A tryptophan sits just ahead of the pair of active-site cysteines in thioredoxin from Cytomitobacter, offering a broad, flat ring for a partner to lean on. This protein is our target, and the binder is a helical miniprotein of 77 residues.

Target sequence: MNVININQENLNKLESGLCVLDFWAQWCGPCLNFSPIFEQVAKESNDGVSFCKINIDEMSSISQNYNVRSIPTLVILKDGKEIDRKTGSMSAEDLQKWINSNID

Starting binder: MSLKEKFKAILEEYEDEFSPEEIEELAELLAEAKKNGFNEEAQEKMFEKFIESKDSESWIDRMGEMMKKLVEVRKNN

Predicted structure:
Amino acid sequence: MNVININQENLNKLESGLCVLDFWAQWCGPCLNFSPIFEQVAKESNDGVSFCKINIDEMSSISQNYNVRSIPTLVILKDGKEIDRKTGSMSAEDLQKWINSNID
Amino acid sequence: MSLKEKFKAILEEYEDEFSPEEIEELAELLAEAKKNGFNEEAQEKMFEKFIESKDSESWIDRMGEMMKKLVEVRKNN
Repeated sequence: MNVININQENLNKLESGLCVLDFWAQWCGPCLNFSPIFEQVAKESNDGVSFCKINIDEMSSISQNYNVRSIPTLVILKDGKEIDRKTGSMSAEDLQKWINSNID
Repeated sequence: MSLKEKFKAILEEYEDEFSPEEIEELAELLAEAKKNGFNEEAQEKMFEKFIESKDSESWIDRMGEMMKKLVEVRKNN
């Protein structure tokens, strides 16, 4: 299992390495449709990238700190610093391309 | 009550965020959405209004509470 559900106990996972964050909520239809795509890309990805889901209803404080203004919102962190973001869902191919473009 | 009227009743609990005209428009948009959530236009309008509120530290929680009620109405209809 490559996808990490962020909570108060593991929030420090975001402080180091390359993380891809998926901000979502149970009431968000597009988020639910995107979830299996996010999980698929995570399973196909190497160990160098952490795939993290952040439920905005459970983790509202951190979601506000990232200025989440719509969901789904995807954020790439490198060593705790946001380096890119995208709003809306995307295909598995586009997600992989976007992540790869930020590794280099 | 129609689905629109049920949504309108919930939105009226949040009258500090929405004018009567906005409630009517949102209730119509919500009634048109069919699947596992609400259309993108409705979501954007809701986010915009809750972000604009002066209770910015808690706006996600307040919006989430409203959204859970709206989803429950849809599930029961």

Structures and binding effects alike are computed, not measured, and may be mistaken.

That tryptophan is target W27, and at the start the binder's F47, M63, M67 and V71 rest against it. From helix 3, binder F47 also reaches target I56 and the loop from R69 to I71, while binder Q43 hydrogen-bonds to the target's I71 backbone. From helix 4, binder I60 meets target I56, S60, S63 and Q64.

Every edit is in the binder. Each mutant is built on, and compared with, the best design so far, which we call the reference.

## The loop before helix 3

What happens with N36A + G37L? The mutant ranks lower than the reference. Binder N36 only grazes target G29, and G37 grazes target W27 and G29; afterwards the model cannot place the binder reliably. Glycine permits backbone turns that leucine resists, which may matter here.

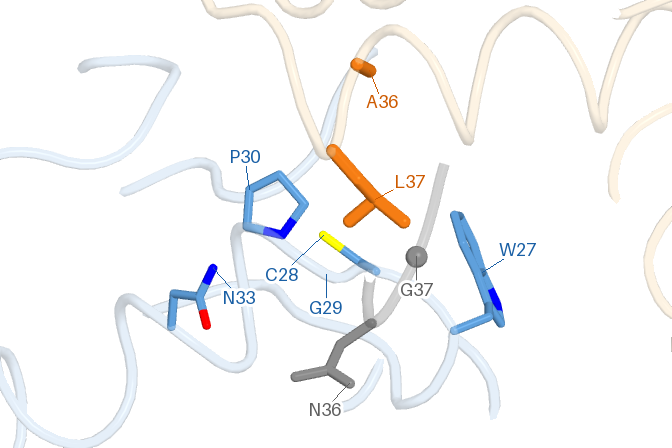
N36A + G37L, overlaid on the reference pose near target W27, G29 and P30, with old side chains gray, new ones orange and target residues blue. Throughout, dashed lines are the polar contacts of just the one model drawn; the text goes by what most predictions agree on, which may be fewer bonds.

## The loop before helix 4

How does E57L + S58Q fare? It is predicted to destabilize the complex. Binder E57 has a backbone hydrogen bond to target Q64, which S58 just brushes, and the mutant has no dependable pose. Leucine offers the same backbone groups, so a change in loop shape is one possible cause.

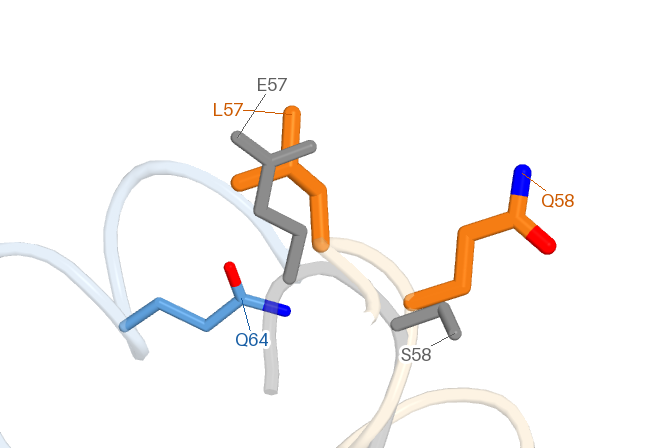
E57L + S58Q beside target Q64.

## Histidine and methionine

What does F47H + I60M do? This mutant is less likely to bind, by the model. Both original side chains pack broadly and share target I56; with the replacements, the binding position becomes uncertain. A polar histidine and a flexible methionine may fill these spaces less well, though we cannot separate their effects.

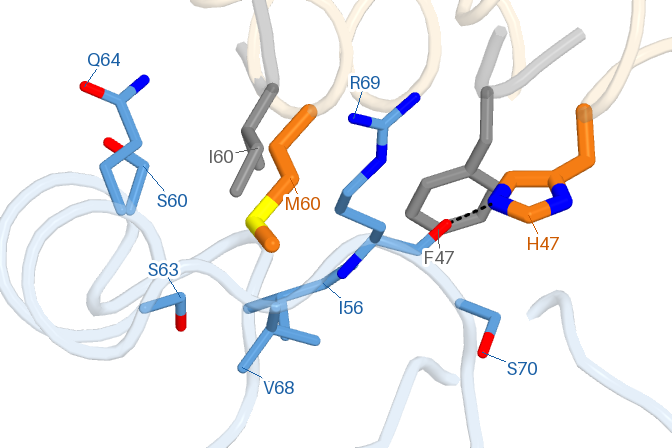
F47H + I60M among target I56, S60, Q64, R69 and S70.

## Positions 40 and 71

Where does E40Q + V71L land? It comes out far ahead in the prediction and becomes the reference. Binder E40 has no lasting contact, whereas Q40 lies against target P30 and hydrogen-bonds to the target's I71 backbone. Binder L71 keeps valine's contact with target W27 and extends to Q26. The backbone of binder F38 also gains hydrogen bonds to the backbones of target W27 and G29.

A neutral amide can donate a hydrogen bond where a carboxylate cannot, and leucine reaches farther than valine. Either could contribute, so the credit belongs to the pair.

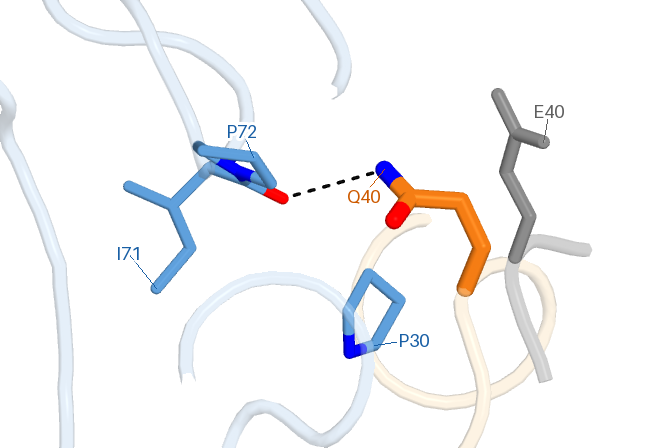
E40Q beside target P30, I71 and P72.

## Asparagine and tryptophan

What should we expect of S58N + M67W? It is expected to reduce affinity sharply. Binder S58 lies at the fringe of target Q64, while M67 presses on target W27, and no convincing pose survives the edits. Methionine can bend around a ring, whereas a rigid tryptophan may simply not fit.

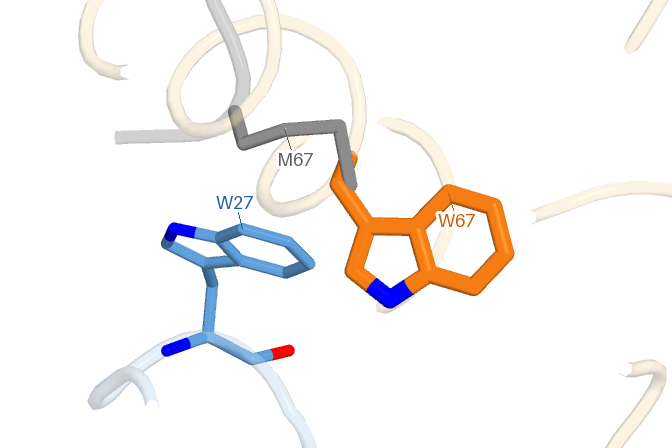
M67W next to target W27.

## Two aromatic residues

And if we make F18L + W59K? The mutant ranks far lower. Binder F18 has no regular target contact, W59 rests on target Q64, and the new design cannot be docked with confidence. Both rings might also support the binder's own fold.

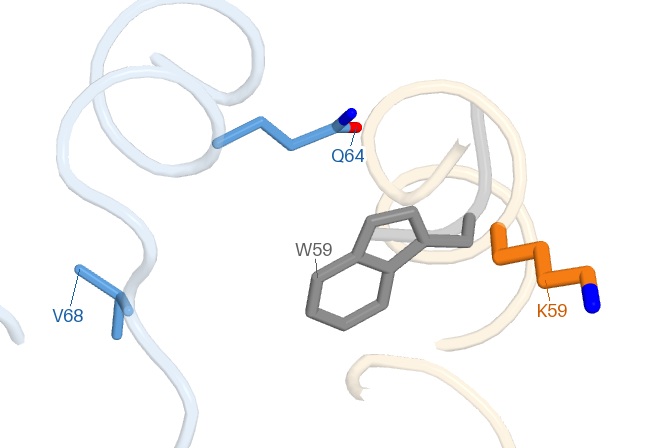
W59K, overlaid on the reference pose near target Q64 and V68.

## Aspartate and leucine

What comes of N39D + I60L? It ranks about level with the reference, which stays. Binder D39 skims target P30 just as asparagine does. L60 keeps isoleucine's contacts with target I56, S60, S63 and Q64 and adds a backbone hydrogen bond to that glutamine. This patch seems to accept either aliphatic shape.

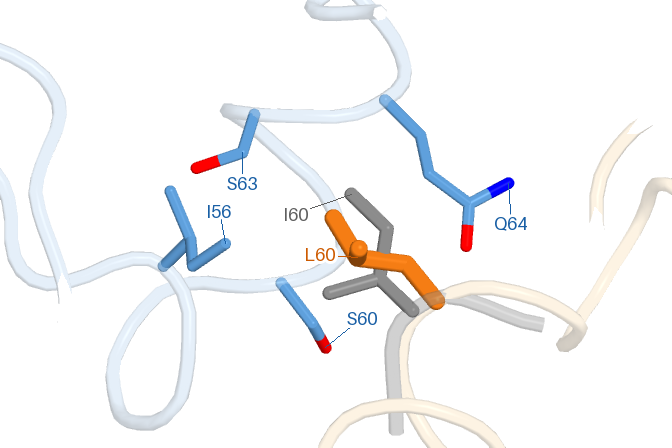
I60L against target I56, S60, S63 and Q64.

## Two isoleucines

How does the model judge E57I + G64I? It predicts a strongly destabilized complex. In the reference, binder E57 only brushes target Q64, and binder G64 lightly meets target W27 and D57. The mutant's placement is unreliable. A branched side chain where glycine has none could push helix 4 away.

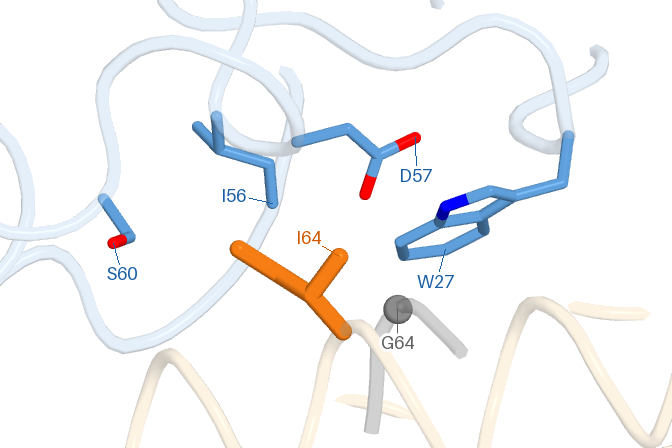
G64I near target W27, I56, D57 and S60.

## Positions 37 and 38

What follows from G37Y + F38T? The mutant falls far behind in the prediction. Binder Y37 trades glycine's light touch along the target's active-site loop for packing on target G29 and N33, with a hydrogen bond to N33. T38 bonds to the target's W27 backbone, but the backbone pairing of F38 with target W27 and G29 is gone. Binder Q40 also loses its bond to target I71, and binder L71 leaves target Q26. The new contacts apparently cannot repay these losses.

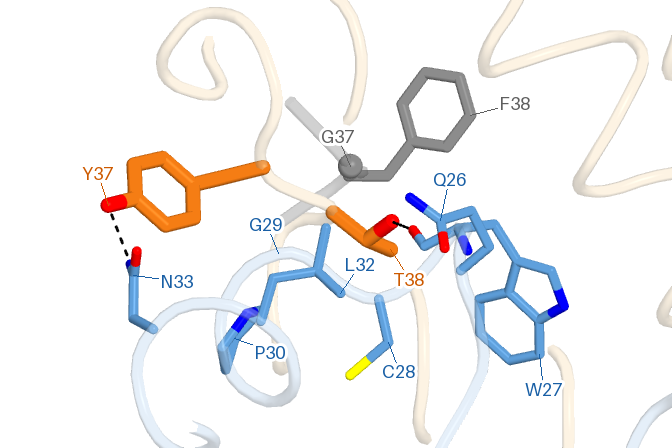
G37Y + F38T along the target stretch from Q26 to N33.

## A turn apart on helix 4

What about G64Y + M67I? Binding is much less likely, by the model. Binder G64 and M67 both face target W27, the glycine only just touching, and the mutant finds no settled pose. Tyrosine may crowd the ring, or isoleucine may lack methionine's reach.

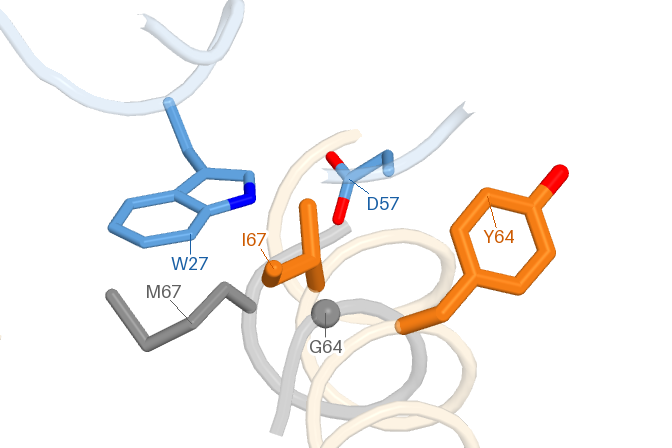
G64Y + M67I, overlaid on the reference pose near target W27 and D57.

## Serine and tyrosine

Does D61S + G64Y change the picture? It ranks far below the reference. Binder D61 hydrogen-bonds to target S60, and G64 sits close to target W27 and D57; the mutant's pose is again uncertain. Tyrosine recurs, which suggests crowding, but the shorter serine may also give up a useful bond.

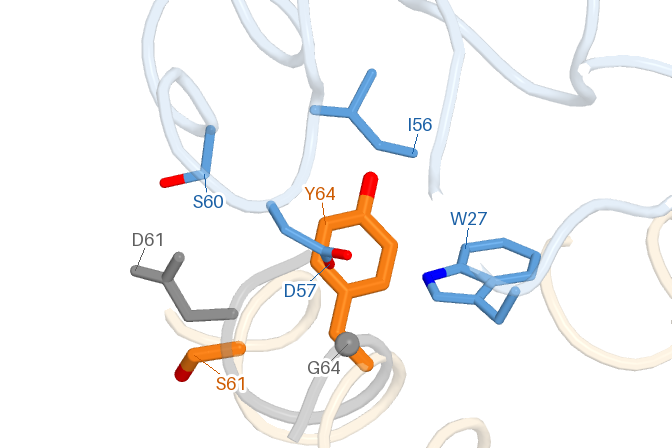
D61S + G64Y near target W27, I56, D57 and S60.

## Positions 32 and 39

What is the effect of E32K + N39S? It is expected to enhance affinity, and the mutant becomes the reference. Binder position 32, on helix 2, makes no sustained target contact with either side chain, and S39 grazes target P30 as N39 does. The contacts do not explain the gain. Altered charge or a better start to helix 3 is conceivable.

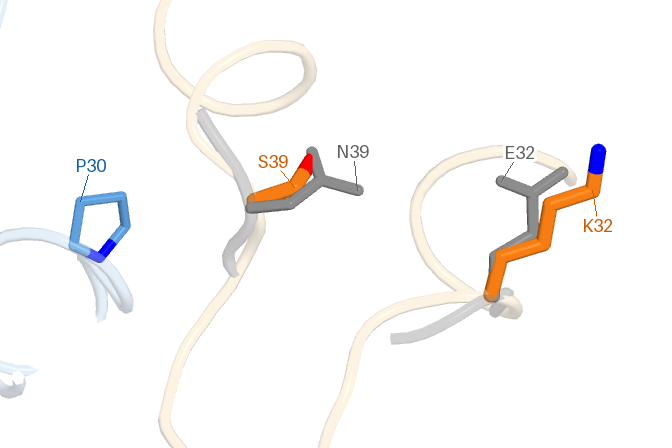
E32K + N39S, with target P30.

## Phenylalanine and arginine

How does I60F + G64R compare? It comes out behind in the prediction. Binder F60 keeps the partners of I60, while R64 packs against target I56 and D57, forms a salt bridge with D57 and hydrogen-bonds to target S60. However, binder Q43 stops packing on target I71, and binder D61 loses its bond to target S60. The added bulk may shift the binder enough to outweigh an attractive charge pair.

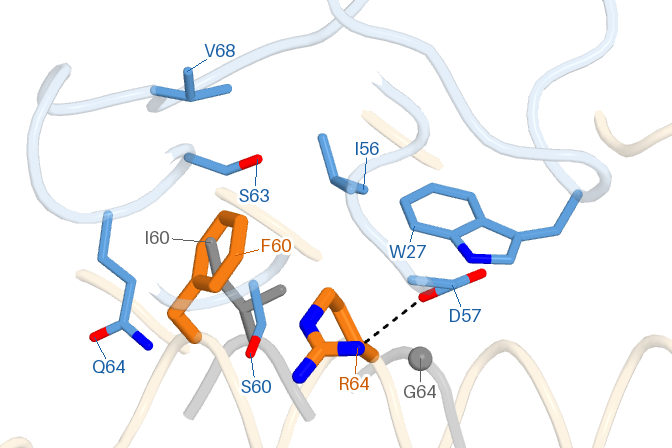
I60F + G64R among target W27, I56, D57, S60 and Q64.

## Positions 18 and 64

What if the edits are F18L + G64R? A large drop in affinity is predicted. Binder F18 makes no steady contact and G64 only a faint one with target W27 and D57, yet the mutant has no trustworthy pose. Each edit has appeared in another lower-ranked mutant, so both remain suspects.

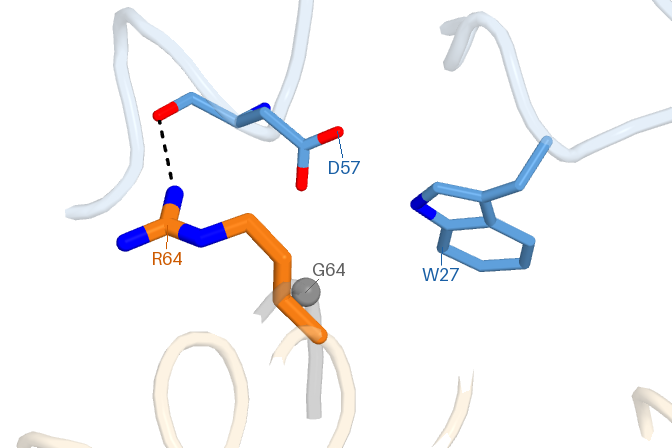
G64R near target W27 and D57.

## Two alanines

Where does G37A + K68A leave us? It ranks much lower. Binder A37 keeps glycine's slight contacts around target W27, but A68 no longer reaches target D57, where K68 packs. Losing a long, positive side chain beside an aspartate is a plausible cost, and alanine may also strain the loop at 37.

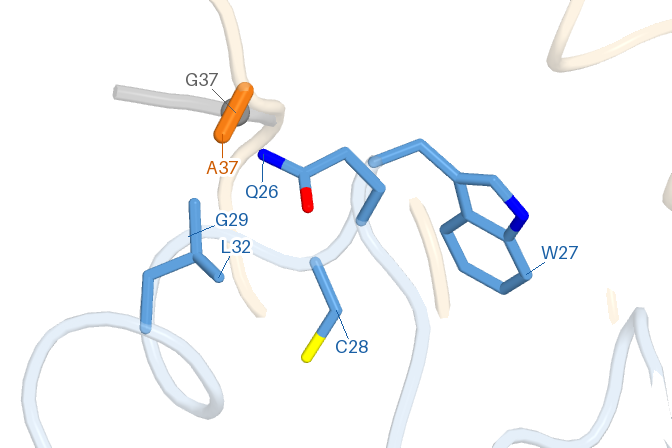
G37A beside target Q26, W27, C28, G29 and L32.

## Aspartate and arginine

How does I51D + G64R turn out? This mutant is far less likely to bind, by the model. Binder I51 leans on target R69, G64 skirts target W27 and D57, and the edited binder cannot be placed with confidence. Opposite charges are available for both new residues, but lost nonpolar packing or added bulk may count for more.

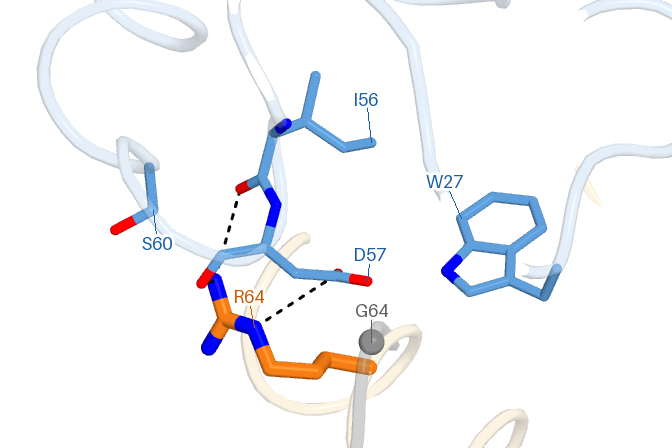
G64R among target W27, I56, D57 and S60.

## Positions 20 and 64

And P20E + G64R? It is predicted to destabilize the complex greatly. Binder P20, on helix 2, has no stable contact, G64 lightly touches target W27 and D57, and the mutant has no clear pose. Every mutant that fills position 64 has ranked lower, which points to a need for glycine, although each carries a second edit.

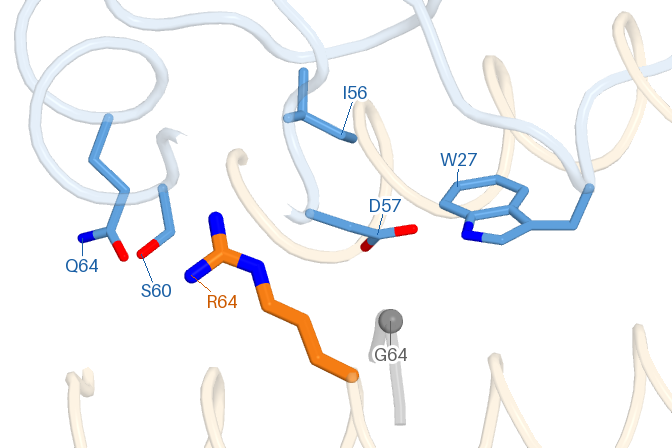
G64R, overlaid on the reference pose near target W27, I56 and D57.

## Two leucines

What do we get from F47L + I51L? It finishes far behind in the prediction. Binder F47 spans target W27 and V68 through I71, with I51 alongside on target R69; with leucines, the pose is in doubt. Both positions stay hydrophobic, so size and shape probably matter too.

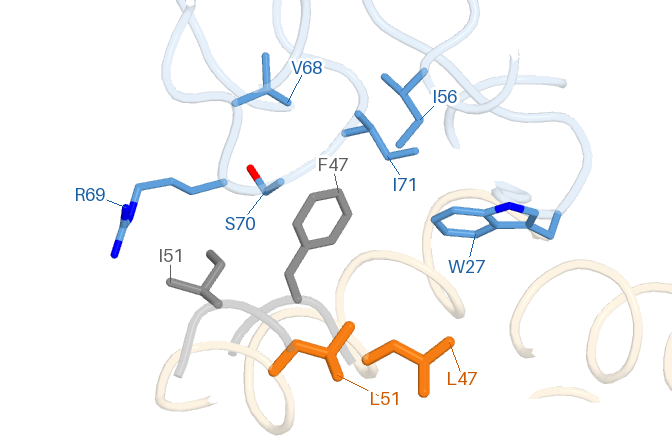
F47L + I51L, overlaid on the reference pose near target W27, R69 and I71.

## Tyrosine and valine

What does E17Y + Q43V bring? It is expected to reduce affinity markedly. Binder E17 has no regular contact, but Q43 packs on target W27 and I71 and hydrogen-bonds to the I71 backbone. The mutant yields no reliable pose. Valine's short, nonpolar side chain cannot make that bond, a likely but unproven cause.

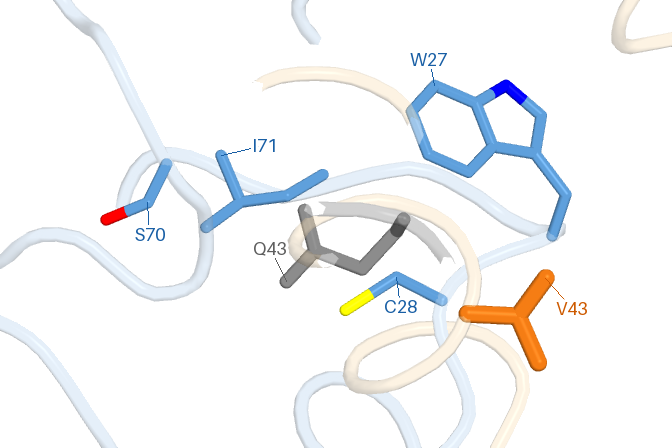
Q43V, overlaid on the reference pose near target W27, S70 and I71.

## What this target wants

The best design carries E40Q + V71L and E32K + N39S. It ranks far above the start and has a confidently modelled interface.

Final binder: MSLKEKFKAILEEYEDEFSPEEIEELAELLAKAKKNGFSQEAQEKMFEKFIESKDSESWIDRMGEMMKKLLEVRKNN

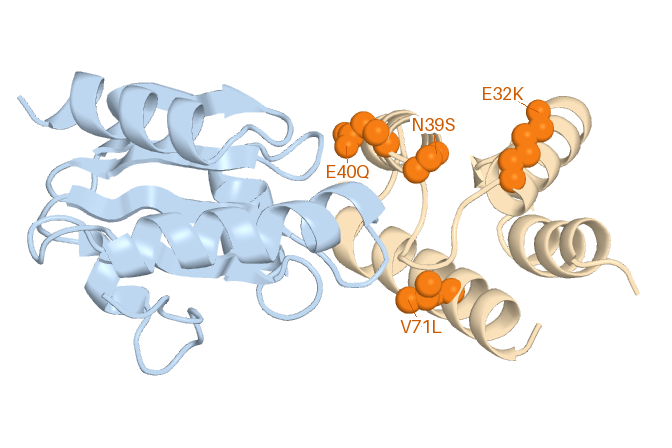
The final complex, with the target pale blue, the binder pale orange and the side chains that differ from the start as orange spheres.

The predictions favor surrounding target W27 with nonpolar side chains: binder F38, F47, M63, M67 and L71. They favor glutamines at binder 40 and 43, bonded to the target's I71 backbone, and a G37–F38 loop that pairs backbone to backbone with target W27 and G29. Around these, binder I51 meets target R69, W59 meets target Q64, D61 bonds to target S60, and K68 lies against target D57. Binder position 60 suits isoleucine or leucine.

Since all edits come in pairs, the warnings for single positions are inferences. The predictions argue against replacing the binder's glycines at 37 and 64, exchanging its aromatic residues at 47 and 59, or giving up Q43 or M67. Above all, they favor preserving the close fit around target W27 over adding bulk to reach a new hydrogen bond or salt bridge.